The target is glucosamine 6-phosphate N-acetyltransferase.

Target sequence: MEYKVVLGDWDSLQPPARLVRDEVFIQEQKVPVEEEWDDMDKECLHAVAYDKNGETLGTARLLPDGHIGRMAVRKIGRGFGVGGAMLKLLILQAKERGHKEVVLSAQIHAEKFYTRHGFVREGEEYMDAGIPHVQMRHVFV

Starting nanobody, numbered sequentially along the chain: DVQLQASGGGSVQAGGSLRLSCVASQNRFPGGIMGWYRQVPGSQRERVALIMGRKTRYAGSVEGRFTISRDNAKNSIYLQMNNLKPEDSAVYYCRAYGSHSYWGQGTQVTVSS

Computed backbone of the complex, before any changes:
Amino acid sequence: MEYKVVLGDWDSLQPPARLVRDEVFIQEQKVPVEEEWDDMDKECLHAVAYDKNGETLGTARLLPDGHIGRMAVRKIGRGFGVGGAMLKLLILQAKERGHKEVVLSAQIHAEKFYTRHGFVREGEEYMDAGIPHVQMRHVFV
Amino acid sequence: DVQLQASGGGSVQAGGSLRLSCVASQNRFPGGIMGWYRQVPGSQRERVALIMGRKTRYAGSVEGRFTISRDNAKNSIYLQMNNLKPEDSAVYYCRAYGSHSYWGQGTQVTVSS
Repeated sequence: MEYKVVLGDWDSLQPPARLVRDEVFIQEQKVPVEEEWDDMDKECLHAVAYDKNGETLGTARLLPDGHIGRMAVRKIGRGFGVGGAMLKLLILQAKERGHKEVVLSAQIHAEKFYTRHGFVREGEEYMDAGIPHVQMRHVFV
Repeated sequence: DVQLQASGGGSVQAGGSLRLSCVASQNRFPGGIMGWYRQVPGSQRERVALIMGRKTRYAGSVEGRFTISRDNAKNSIYLQMNNLKPEDSAVYYCRAYGSHSYWGQGTQVTVSS
């Protein structure tokens, strides 16, 4: 599958990002609406992945402090490296901003994915919106 | 799931001070973003202060008077409110921004003329 990743602010990427988050977090994972949407999106750099036909495949965000969150890939886009492509671009942007590291709260089922991208588990598991999570950190060398 | 407990509200005369506390039931915010919000009846909640790692951000109406701080050992954030004005009267809420966002229970602040 051919796809590309676009970086932008919330003003430009809100519609495709909302589509992915609604499908993956709210509908599939049953995250309550009031827990999914917050007022940090306006502060973030966003990534959106599209296939060659313009179909939205995934989204993620980079917060001003170097946290990465809201990483989601629609079922139709899974298994093609879409999440890794978005993650690599956000990590590159964090480095260019002068961050020394990036941090995220990983769903446990995705821990191996983040480990392959240089993140290391930190601390104990916890529940977030009914889903097991663990903090993971990638310190730049 | 995380429970956030806000406390420290009360009544004070204009020019006075209060310190609000918000305690998380578990360590769900390992260096994450947390904030204080306030709401007067009939209005939307407005963001008052954020803490993002070591960085802080404030609403213009409270900048220079309010200070947000964090004590990770106690899973707590605080809002020091100085030189209070009647327009600061509101229910104050804390919020945590993990993988998903959570609200705490509110605490009433009343500032009299």

All structures and binding outcomes here are predictions from modeled complexes, not measurements.

The first variant is Tyr97Arg/Ser99Tyr, in the binder's CDR3. Tyr97 lies against target Asp38 and Met40 and hydrogen-bonds to Asp39, while Ser99 hydrogen-bonds to target Arg70, Ser105, Asp128 and His133. The pair is predicted to be very harmful. No reliable complex emerges. Tyrosine may overfill the space around position 99, though losing the ring at 97 could also matter.

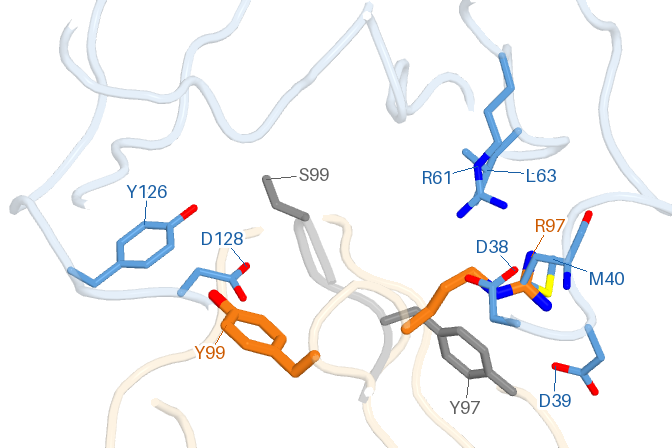
Tyr97Arg/Ser99Tyr overlaid on the earlier pose near target Asp38, Met40 and Asp128, with old side chains gray, new ones orange and target residues blue. In every panel, a dashed line is a polar contact in that particular model; the text follows the consensus of the predictions, so the two can differ.

Arg28Lys/Ser99Ala alters the same serine along with CDR1's Arg28, which rests on target Tyr126 and hydrogen-bonds to the Met127 backbone. It comes out ahead in the prediction and becomes the baseline. Lys28 only grazes target Glu124 and Tyr126. Ala99 keeps the backbone bonds to target Arg70 and Asp128 and nestles against Asp128 and His133, while binder His100 gains a hydrogen bond to target Glu36. The serine hydroxyl thus seems dispensable, although the replacements share the credit.

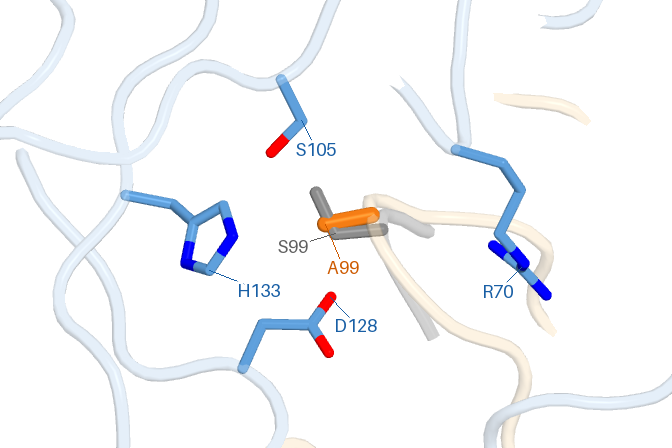
Ser99Ala among target Arg70, Ser105, Asp128 and His133.

Arg57Lys/His100Phe changes a CDR2 arginine salt-bridged to target Glu43 and the histidine that touches target Phe25, Val31, Glu35 and Ala129 and bonds to Glu36. This variant ranks lower. Lys57 keeps the salt bridge, and Phe100 fills the same site but cannot hydrogen-bond to Glu36. Binder Ala99 also loses its hold on target Asp128, and binder Ser101 its bond to target Arg70, suggesting that the larger ring disturbs the loop.

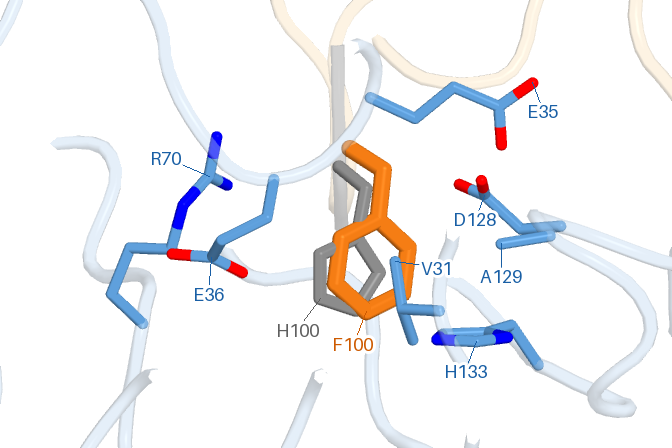
His100Phe near target Val31, Glu35, Glu36 and Asp128.

In Tyr97Trp/Ala99Ile, the old tyrosine contacts target Asp38, Asp39 and Met40, and the alanine sits against target Asp128 and His133. The result is predicted to be strongly deleterious. The model finds no trustworthy placement, perhaps because one or both larger side chains crowd CDR3 off the surface.

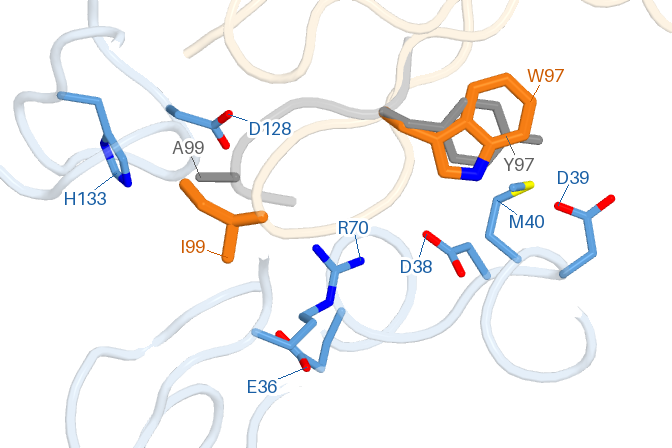
Tyr97Trp/Ala99Ile superimposed on the earlier pose near target Asp38, Met40, Asp128 and His133.

Arg95His/Ala99Asn replaces that alanine and CDR3's Arg95, which bonds to the target's Trp37 backbone, leans on Asp38 and forms a salt bridge with Asp39. It is predicted to impair binding severely. With no dependable complex, the reasons are inferred: histidine lacks arginine's reach and steady positive charge, and asparagine may be too large for position 99.

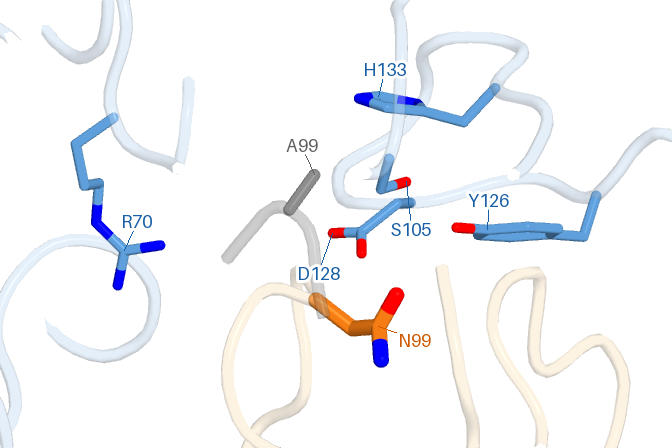
Ala99Asn overlaid on the earlier pose near target Arg70, Asp128 and His133.

Lys28Arg/Ile33Pro acts on CDR1, where Lys28 brushes target Glu124 and Tyr126 and Ile33 lies on target Leu63 and Asp65. The pair is predicted to be neutral, and the baseline stays. Arg28 settles on Tyr126, and Pro33 keeps both of isoleucine's partners. Preserving the positive charge and the nonpolar contact probably leaves little changed.

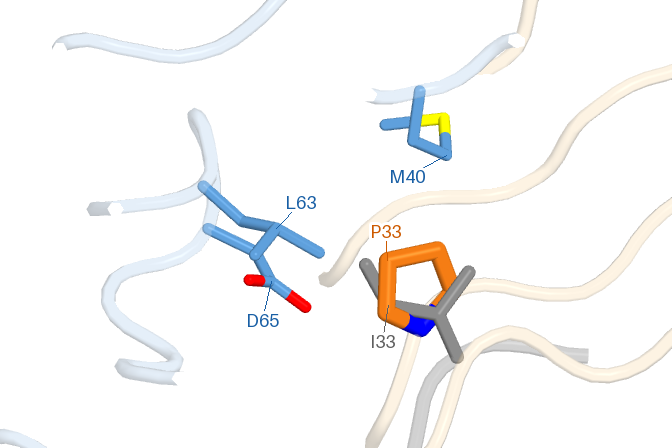
Ile33Pro beside target Met40, Leu63 and Asp65.

Ile33Pro/Tyr97Phe combines that proline with removal of the Tyr97 hydroxyl, which bonds to target Asp39 while the ring lies on Asp38 and Met40. It is predicted to improve binding, and both replacements enter the baseline. Pro33 touches target Leu63, Phe97 retains the ring contacts, and binder Leu50 now meets target Met40. A more nonpolar patch around that methionine may outweigh the lost hydrogen bond. The previous variant hints that phenylalanine matters more than proline, but does not isolate it.

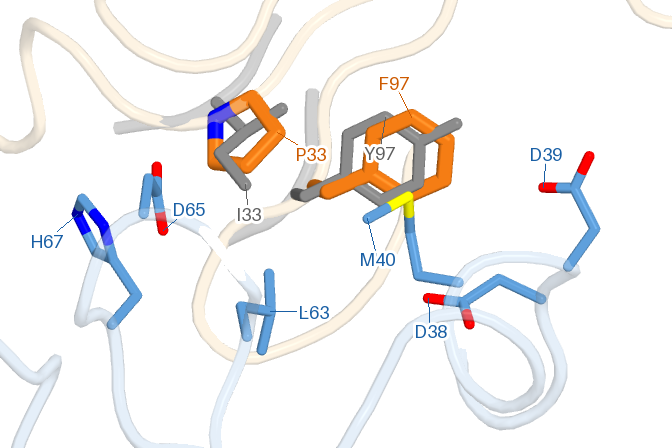
Ile33Pro/Tyr97Phe near target Asp38, Asp39, Met40 and Leu63.

Arg57Lys/His100Phe is now applied to this baseline, in which Arg57 still pairs with target Glu43 and His100 still bonds to target Glu36. It comes out far behind in the prediction. This time no credible complex forms. Losing histidine's polar ring is again a plausible cause, but the contacts do not explain the steeper drop.

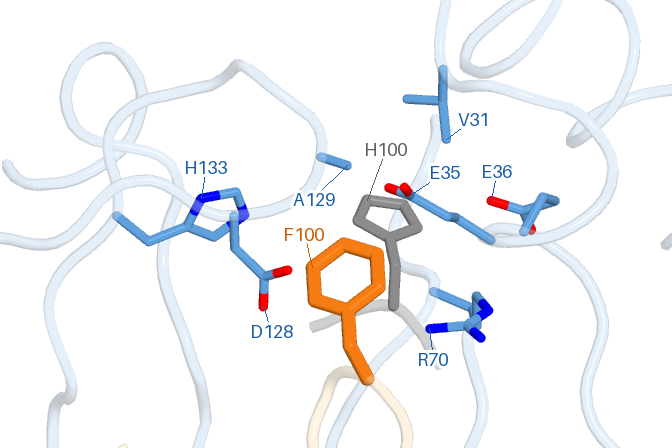
His100Phe with target Val31, Glu35, Glu36 and Ala129.

Arg95Leu/Tyr102Ser changes two CDR3 residues. Arg95 here contacts target Asp38 and the Trp37 backbone, while Tyr102 lies on target Glu35 and Asp128 and hydrogen-bonds to Asp128 and the Ala129 backbone. The variant ranks much lower. Its placement is uncertain. Leucine offers this acidic surface neither charge nor side-chain hydrogen bonds, and serine is probably too short to reach tyrosine's partners.

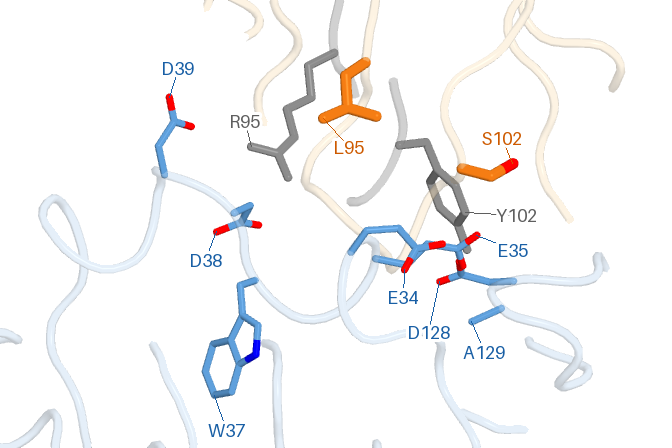
Arg95Leu/Tyr102Ser near target Glu35, Trp37, Asp38 and Asp128.

Gly98Pro/His100Phe replaces a CDR3 glycine that skims target Arg70 and Asp128, plus the histidine bonded to target Glu36. The prediction is that this is highly deleterious. No convincing complex results. Proline may forbid a backbone shape the loop needs, but phenylalanine at 100 is already suspect.

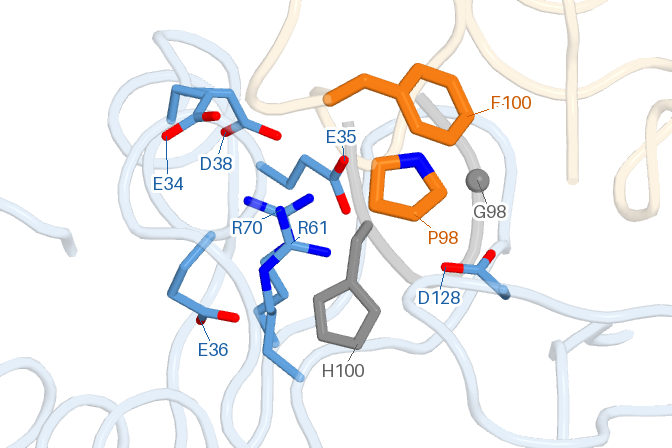
Gly98Pro/His100Phe laid over the earlier pose near target Glu35, Glu36, Arg70 and Asp128.

Met52Thr/Gly98His alters the same glycine and CDR2's Met52, which rests against target Pro64 and Asp65. It is predicted to be harmful, leaving the baseline unchanged. Thr52 keeps Asp65 but loses Pro64, and His98 makes only the faint contacts glycine made. The variant seems to surrender a nonpolar contact for nothing in return, and may also strain CDR3.

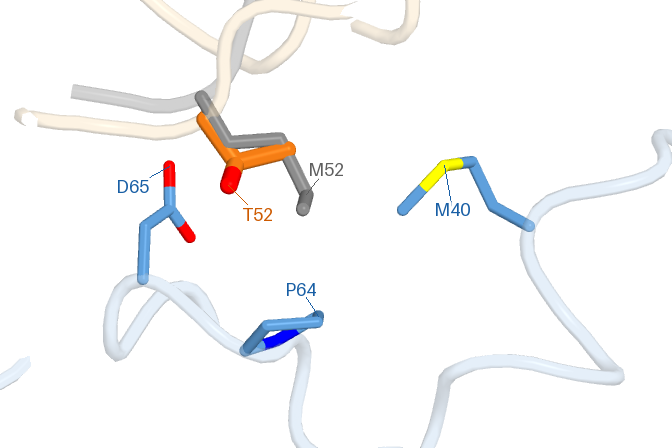
Met52Thr beside target Met40, Pro64 and Asp65.

Phe29Gln/Arg95Tyr involves a CDR1 phenylalanine in slight contact with target Gln135 and the arginine at target Trp37 and Asp38. It falls far behind in the prediction. The binder cannot be placed reliably. Removing Arg95's charge from an acidic region is a likely cause, although Phe29 could also help shape its own loop.

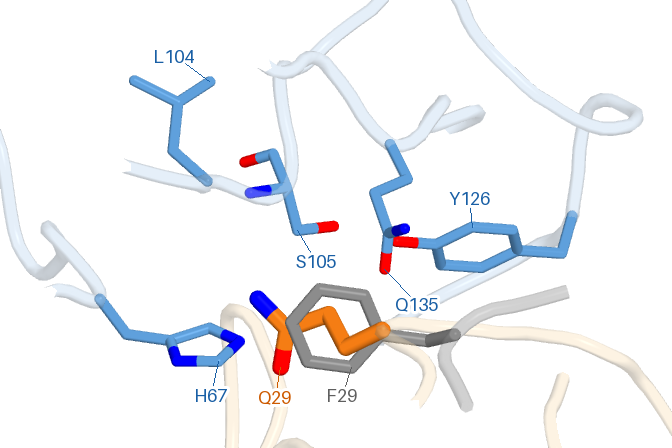
Phe29Gln near target His67, Tyr126 and Gln135.

Lys28Arg/His100Phe changes the lysine, now lying on target Glu124 and Tyr126, and the histidine between target Val31, Glu35 and Glu36. It is predicted to impair binding greatly. The modeled arrangement is unreliable. Since arginine at 28 is tolerated in an earlier variant, suspicion falls mainly on Phe100, which is common to several lower-ranked variants.

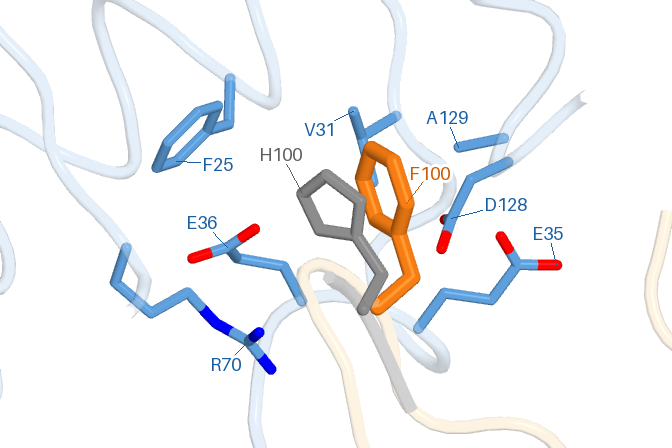
His100Phe superimposed on the earlier pose near target Phe25, Val31, Glu35 and Glu36.

Gly31Ser/His100Gln replaces that histidine and a CDR1 glycine that lightly touches target Asp65 and His67. This variant ranks far lower. It yields no dependable complex. Glutamine can hydrogen-bond but has no flat ring to set against target Phe25 and Val31, so polarity alone may not suffice at 100. Serine's part is unresolved.

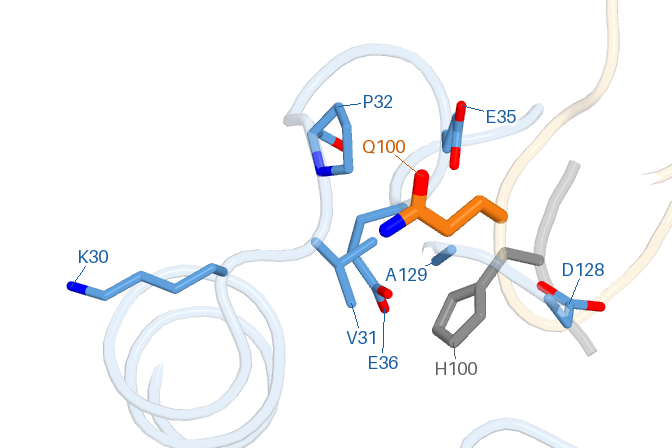
His100Gln overlaid on the earlier pose near target Val31, Glu35, Glu36 and Ala129.

Gly31Asp/Tyr102Arg changes the same glycine and the tyrosine that contacts target Glu35, Asp128 and Ala129. The pair is predicted to be beneficial and becomes the baseline. Asp31 hydrogen-bonds to target Gln135 and forms a salt bridge with Arg137. Arg102 gives up tyrosine's hydrogen bonds for a salt bridge with target Glu35, and binder Trp103 gains a bond to the target's Glu34 backbone. Each new charge meets its opposite, which plausibly explains the gain, though their shares cannot be separated.

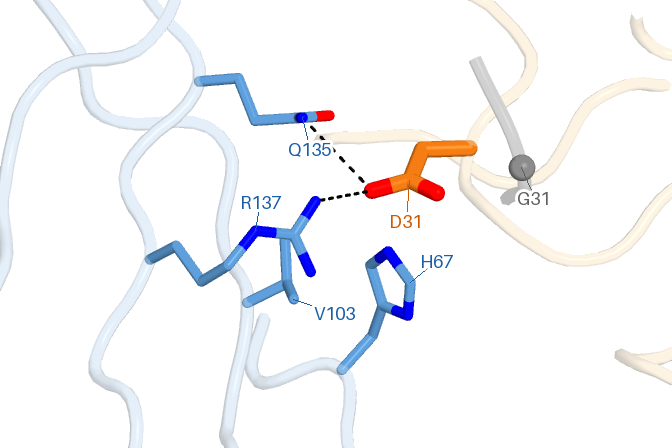
Gly31Asp with target His67, Val103, Gln135 and Arg137.

Asp31Trp/Arg95Ser replaces the aspartate paired with target Arg137 and the arginine that now bonds to the target's Glu34 and Trp37 backbones. It is predicted to be very harmful. No trustworthy complex is found. Tryptophan cannot keep the salt bridge and serine is unlikely to span arginine's distance, so two anchors probably go at once.

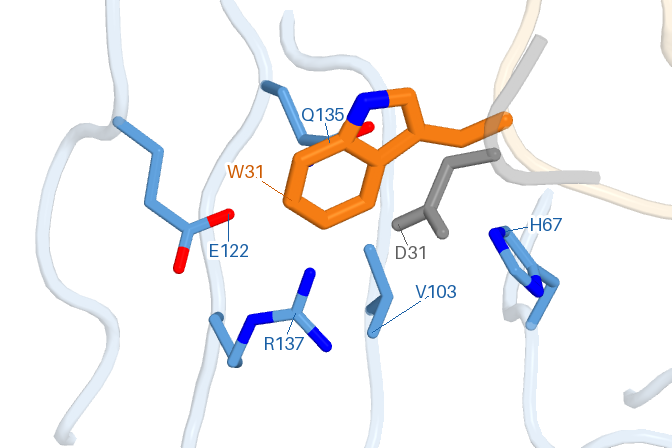
Asp31Trp laid over the earlier pose near target His67, Gln135 and Arg137.

Pro33Glu/His100Glu changes the proline on target Leu63 and Asp65 and the histidine near target Glu35, Glu36 and Asp128. It comes out far behind in the prediction. The placement is again unreliable. Both glutamates would face acidic target residues, making charge repulsion a likely reason.

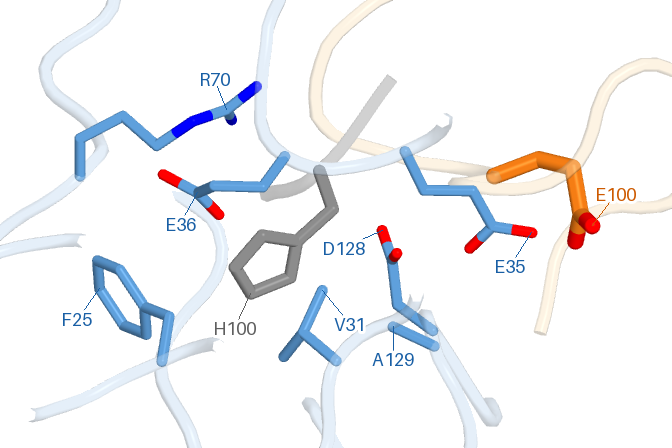
His100Glu superimposed on the earlier pose near target Glu35, Glu36 and Asp128.

The best design overall carries Arg28Lys/Gly31Asp/Ile33Pro/Tyr97Phe/Ser99Ala/Tyr102Arg. It ranks far higher than the starting nanobody, and its interface is predicted with confidence.

Final sequence: DVQLQASGGGSVQAGGSLRLSCVASQNKFPDGPMGWYRQVPGSQRERVALIMGRKTRYAGSVEGRFTISRDNAKNSIYLQMNNLKPEDSAVYYCRAFGAHSRWGQGTQVTVSS

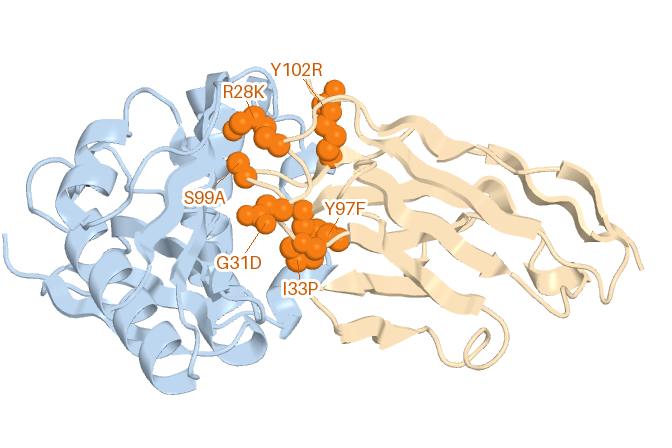
The final complex, with the target pale blue, the binder pale orange and side chains that differ from the start as orange spheres.

The predictions favor a binder whose CDR3 fits closely against this largely acidic surface. Binder Arg95 supplies a long, positive hydrogen-bond donor at target Glu34, Trp37 and Asp38, and Phe97 a nonpolar ring at Asp38 and Met40. Position 99 suits a small residue such as alanine, whose backbone reaches target Arg70 and Asp128. His100 offers both a ring for target Phe25 and Val31 and a hydrogen bond to Glu36. Binder Ser101 bonds to target Glu35, Asp38 and Arg70, and Arg102 pairs with Glu35.

Around this core, the favored design matches local chemistry. Binder Arg47 and Arg57 face target Asp39 and Glu43, with binder Tyr37 also bonding to Asp39, while binder Asp31 meets a positive spot at target Arg137. Binder Pro33, Leu50 and Met52 give nonpolar contacts to target Leu63, Met40 and Pro64, respectively, and either lysine or arginine appears acceptable at binder position 28.

The predictions argue against replacing binder Arg95 or His100, enlarging positions 98 and 99, shortening Met52, or setting acidic side chains against the target's acidic residues. Because every variant carries two replacements, these preferences remain inferences, best supported where the same pattern recurs with different partners.